# A helical minibinder against a Bacteroidales DUF2958 protein

The surface that the binder covered on this DUF2958 domain-containing protein from Bacteroidales consisted mostly of loops, with a small contribution from a strand. Two helices of the 92-residue minibinder lay across it.

Target sequence: MTLLTKQIISKFEKHPIHSQDGKGMDAEVLVKYFNPCGSGTWLITEAEREGDDWCLFGYCHIHEWEWGYLMLSELASLRLPFGLTIERDIYTTKKYVRDFLPQDE

Starting binder: ENLPKKQTERAGYMFKNLRRIFRAHGRLAAKLNKKVAKKLEDFTTERSAEFMKKGRALIESEDDVTEKDFNRLANEAMSAIKAEFEKLLAAQ

None of these binders was made or assayed, so structures and outcomes alike are predictions. Each round edited the parent sequence, meaning the best design up to that point, and edits were carried forward only where stated.

## The central patch and its flanks

Round 1 made F15Y in the binder's first helix, where the phenylalanine lay against target F34, P36 and E87. There was reason to expect that F15Y made binding much stronger. The tyrosine kept those contacts and added a hydrogen bond to E87, probably helping because its hydroxyl could reach the carboxylate while the ring stayed seated. F15Y entered the parent sequence.

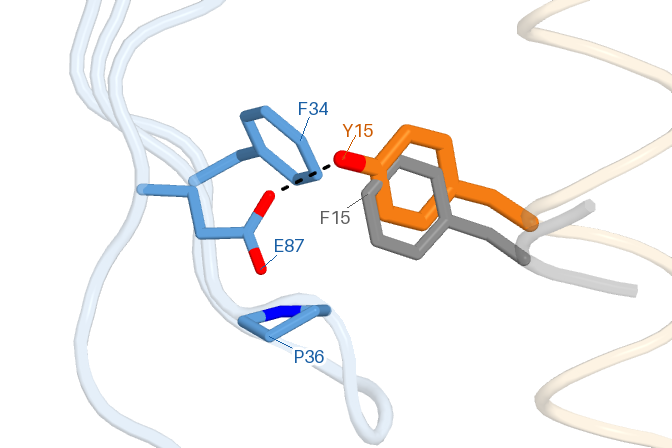
F15Y beside target F34, P36 and E87, with the old side chain gray, the new one orange and target residues blue. Only one of the repeated predictions is pictured each time, with dashes for its possible hydrogen bonds; the text counts only contacts that most of the models share.

Round 2 paired S48N and M52V in the second helix, where the serine grazed target F82 and the methionine grazed target E87. Note: the pair was expected to weaken the complex greatly. The binder could not be placed reliably on the target. Asparagine and valine both suit helices poorly, which may have mattered, but their effects were not separated.

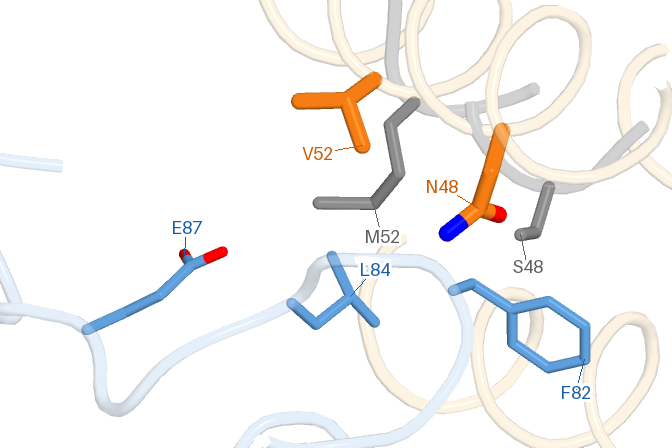
S48N and M52V with target F82, L84 and E87.

Round 3 combined L18W and F22M in the first helix. L18 had lightly touched target P36 and L84, while F22 rested against target C37, F82 and L84. The thing to know about this pair was that it sharply weakened the predicted interaction. No dependable binding geometry emerged. Tryptophan may have been too bulky for position 18, though this round alone could not assign the loss.

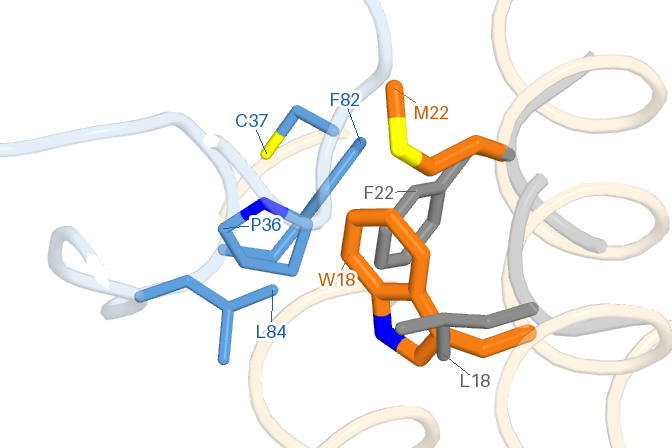
L18W and F22M with target P36, C37, F82 and L84.

Round 4 made A11T, at a first-helix alanine that sat against target Y91. A11T: a much worse binder, by prediction. The threonine hardly reached Y91. Its branched, polar side chain plausibly prevented the close approach that a methyl group had allowed.

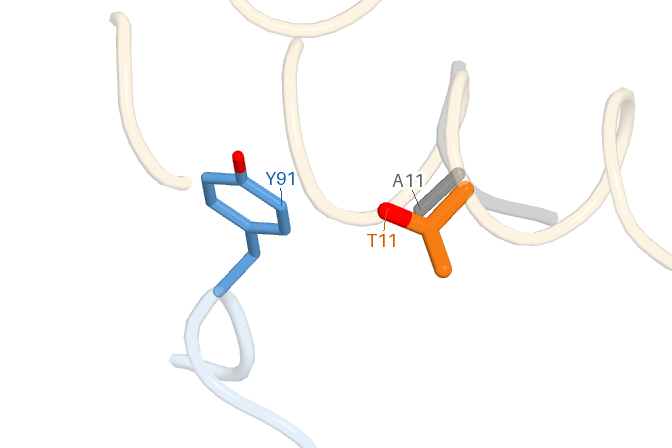
A11T with target Y91.

## Around target F82 and C37

Round 5 made T45I, at a second-helix threonine lying against target F82. There was reason to expect that T45I made binding weaker. Isoleucine still met F82, but binder F22 lost its contact with target C37, suggesting that the larger side chain shifted the neighbouring packing.

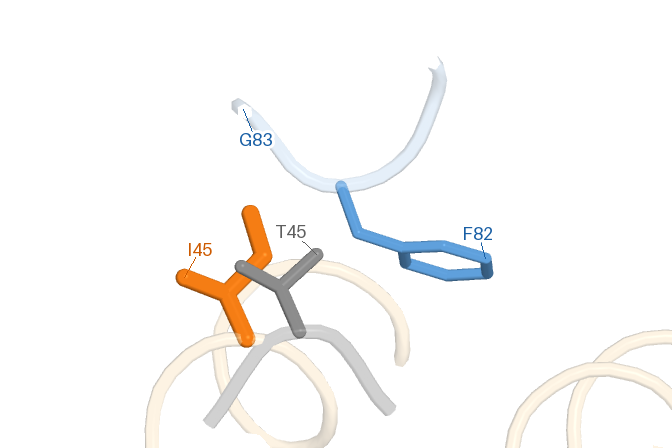
T45I with target F82 and G83.

Round 6 made E41Y a turn earlier in that helix, where the glutamate also leaned on target F82. Note: E41Y was expected to leave the complex about as stable as before. Tyrosine kept the contact and hydrogen-bonded to the F82 backbone, and binder P4 now reached target T93. However, binder A11 and F22 lost their packing with target Y91 and C37, respectively, so gains and losses may have cancelled.

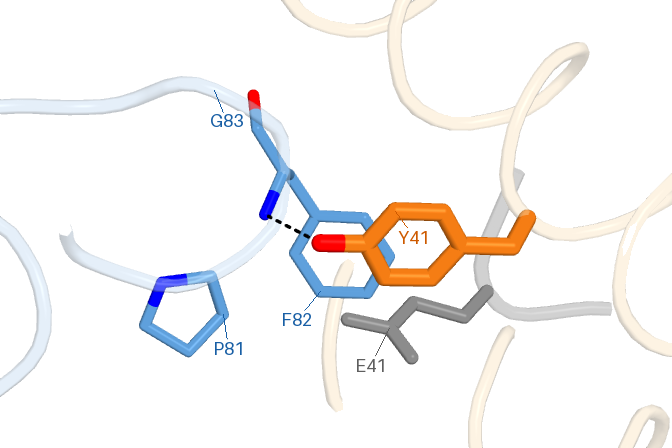
E41Y with target P81, F82 and G83.

Round 7 combined R19W in the first helix with I59L in the second. The arginine had rested on target C37 and the isoleucine on target Y91. The thing to know about these edits was that they greatly weakened the modelled interaction. The binder's placement became uncertain, leaving no contacts to explain the loss or attribute it to either edit.

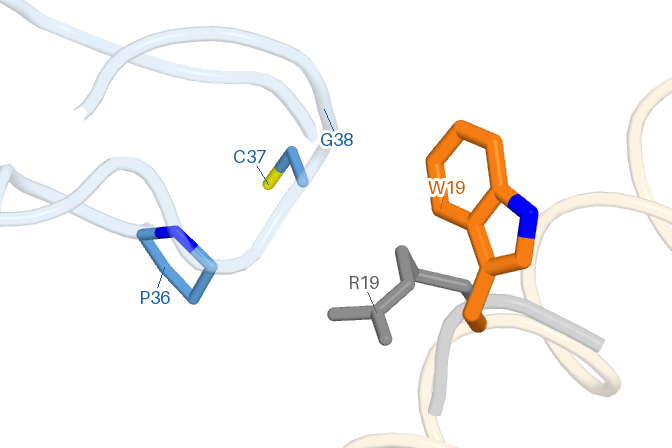
R19W with target P36, C37 and G38.

Round 8 made L18F alone, at the leucine that skimmed target P36 and L84. L18F: a far worse predicted binder. The modelled complex again had no trustworthy arrangement. Together with round 3, this suggested that position 18 had too little room for an aromatic ring.

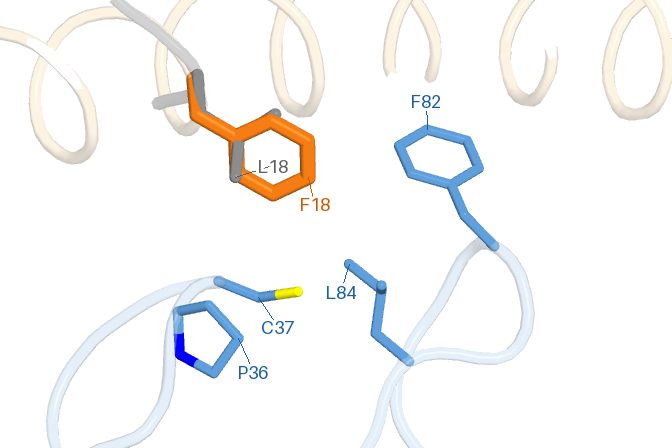
L18F with target P36, C37, F82 and L84.

## The target's Y91 and F82 loops

Round 9 paired T8P and F22M in the first helix. T8 had hydrogen-bonded to the backbone of target Y91, and F22 lay against target C37, F82 and L84. There was reason to expect that the pair made binding stronger. Proline gave up the hydrogen bond and only brushed target Y91, T92 and T93, while methionine settled against C37, P81 and F82. The flexible methionine may have followed the loop better than a ring, although this round could not divide the credit. Both edits joined F15Y in the parent sequence.

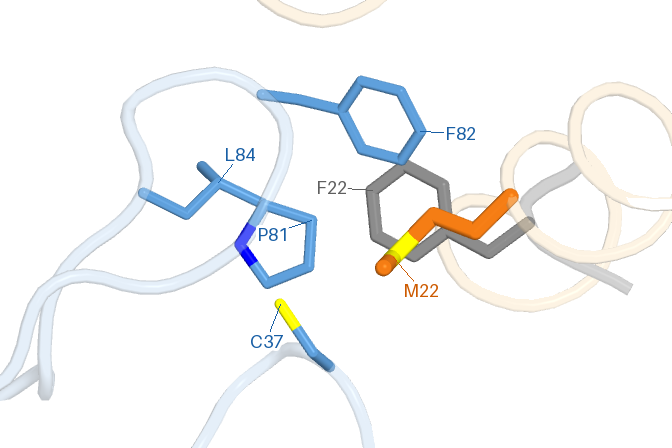
F22M with target C37, P81, F82 and L84.

Round 10 made P8W, replacing the proline that brushed target Y91, T92 and T93. Note: P8W was expected to weaken the complex severely. Tryptophan pressed against target T92 and K94 and no longer met Y91. Its bulk may have disturbed the seating of this end of the helix.

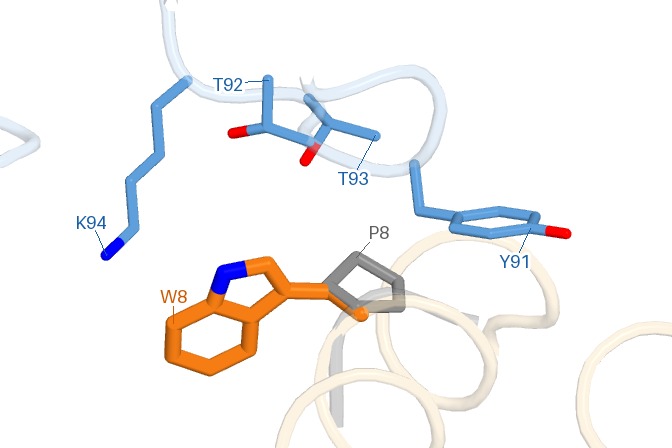
P8W with target Y91, T92, T93 and K94.

Round 11 combined E41G and E60W in the second helix. E41 had leaned on target F82, while E60 both lay against target Y91 and hydrogen-bonded to it. The thing to know about this combination was that it weakened the computed interaction. Glycine scarcely touched F82, and tryptophan stayed against Y91 without the hydrogen bond. Either loss could have been responsible, as could glycine's tendency to loosen a helix.

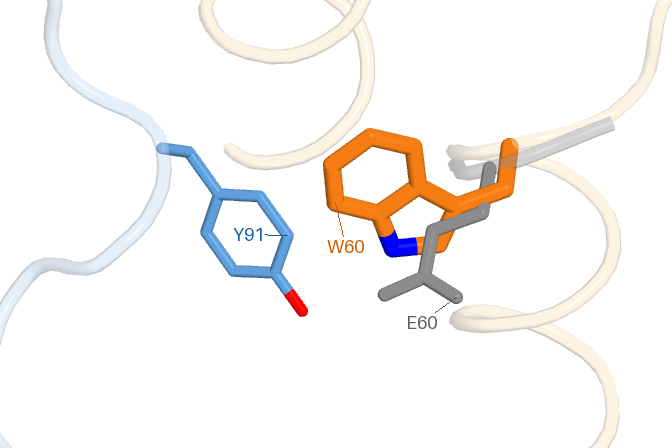
E60W with target Y91.

Round 12 made H25L and E41L, one in each helix, at residues that both contacted target F82. H25L with E41L: a much worse binder in the prediction. No reliable docking was obtained. Polar side chains may suit the rim around F82 better than leucines, but neither edit was tried alone.

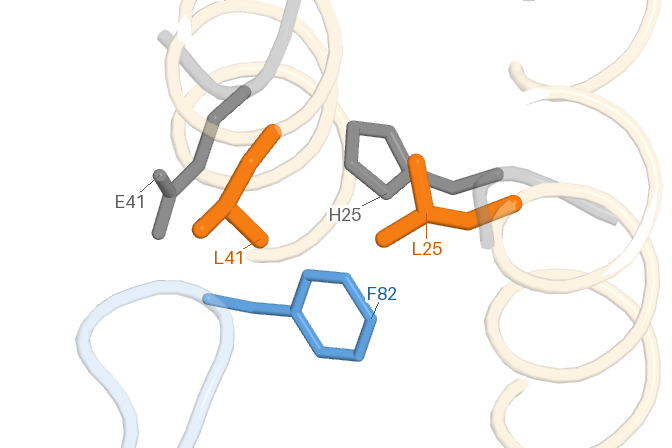
H25L and E41L with target F82.

Round 13 made P8H, again at the proline in light contact with target Y91, T92 and T93. There was reason to expect that P8H made binding much weaker. Histidine only grazed Y91, T92 and K94, and binder E60 lost its packing against Y91. As with tryptophan, a large aromatic side chain seemed to fit poorly beside this loop.

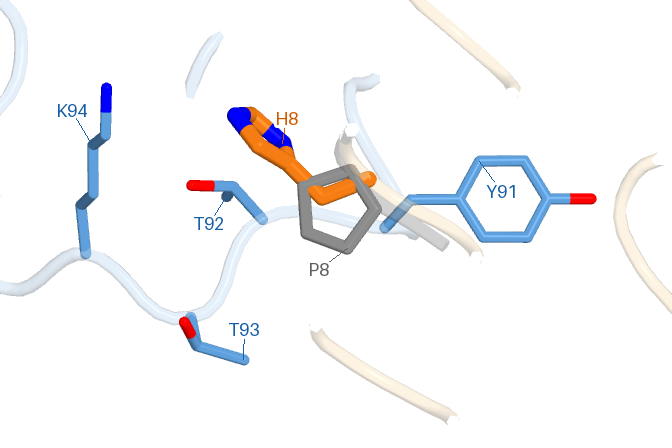
P8H with target Y91, T92, T93 and K94.

## Beside target L84

Round 14 combined V36A and M52R in the second helix. V36 had no consistent target contact, and M52 only just reached target E87. Note: the pair was expected to leave the strength of the complex essentially unchanged. Alanine remained off the interface, and arginine lay against target L84 without forming a salt bridge to E87. The new contact apparently added little, unless V36A offset it.

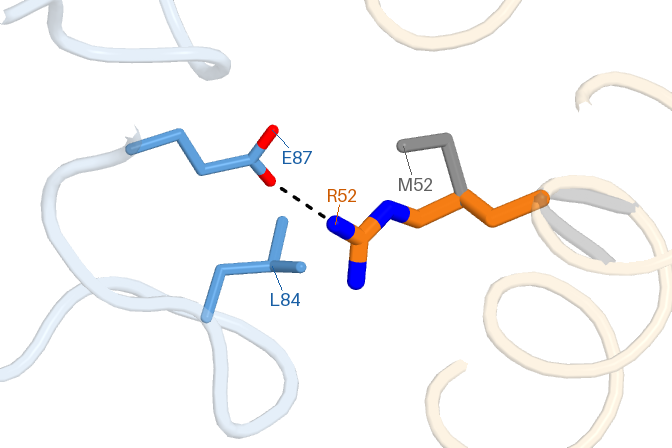
M52R with target L84 and E87.

Round 15 made S48I, at a second-helix serine that had no lasting target contact in this parent sequence. The thing to know about S48I was that it strengthened the predicted interaction. Isoleucine reached target F82, and binder L18 now sat firmly against target L84. A larger nonpolar side chain probably filled a gap beside these hydrophobic residues, a role poorly suited to the polar asparagine of round 2. S48I was carried forward.

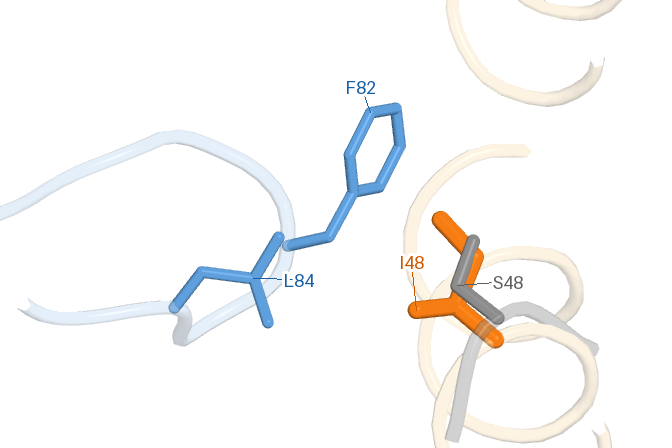
S48I with target F82 and L84.

Round 16 made M22F, restoring the starting residue where methionine contacted target C37, P81 and F82. M22F: a worse binder, as computed. Phenylalanine kept C37 and F82 but exchanged P81 for L84, and binder L18 lost its own hold on L84. The ring may have competed with L18 for that space. This single edit supported methionine at position 22, at least alongside P8 and I48.

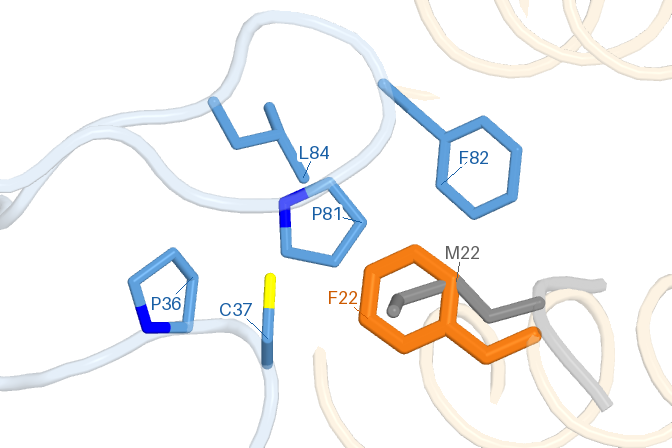
M22F with target P36, C37, P81, F82 and L84.

## The whole interface

The best design came from round 15 and carried T8P, F15Y, F22M and S48I. Its predicted binding ranked far above that of the start, and its interface was modelled with confidence.

Final binder: ENLPKKQPERAGYMYKNLRRIMRAHGRLAAKLNKKVAKKLEDFTTERIAEFMKKGRALIESEDDVTEKDFNRLANEAMSAIKAEFEKLLAAQ

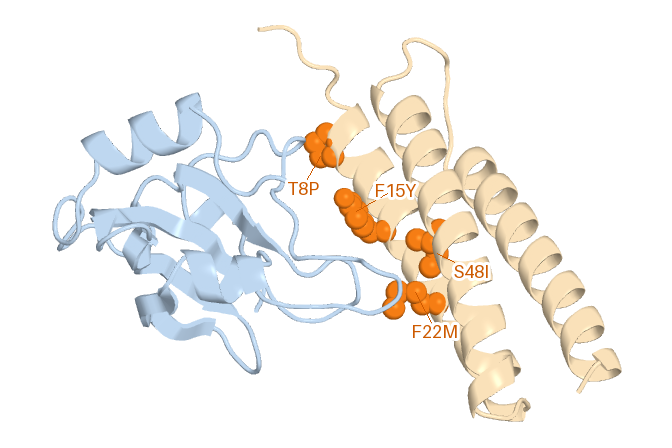
The final complex, with the target pale blue, the binder pale orange and the side chains that differ from the start as orange spheres.

The predictions favored a binder that engaged three parts of the target. At the central patch of F34, P36 and E87, they favored tyrosine at binder position 15, offering a ring for packing and a hydroxyl for E87. Around target F82, L84 and C37, they favored nonaromatic hydrophobic side chains at binder L18, M22 and I48, bordered by the more polar R19, H25, E41, T44 and T45. Position 41 also tolerated tyrosine. At target Y91, they favored a small alanine at binder position 11, with Q7, I59 and a hydrogen-bonding E60 completing the contact. Proline at binder position 8 outranked tryptophan and histidine, though it was never compared with threonine in isolation.

The edits predicted to weaken binding on their own were aromatic residues at binder positions 8, 18 and 22, threonine at 11 and isoleucine at 45. S48N with M52V, R19W with I59L, E41G with E60W, and H25L with E41L were disfavored as pairs, with the share of each edit unknown.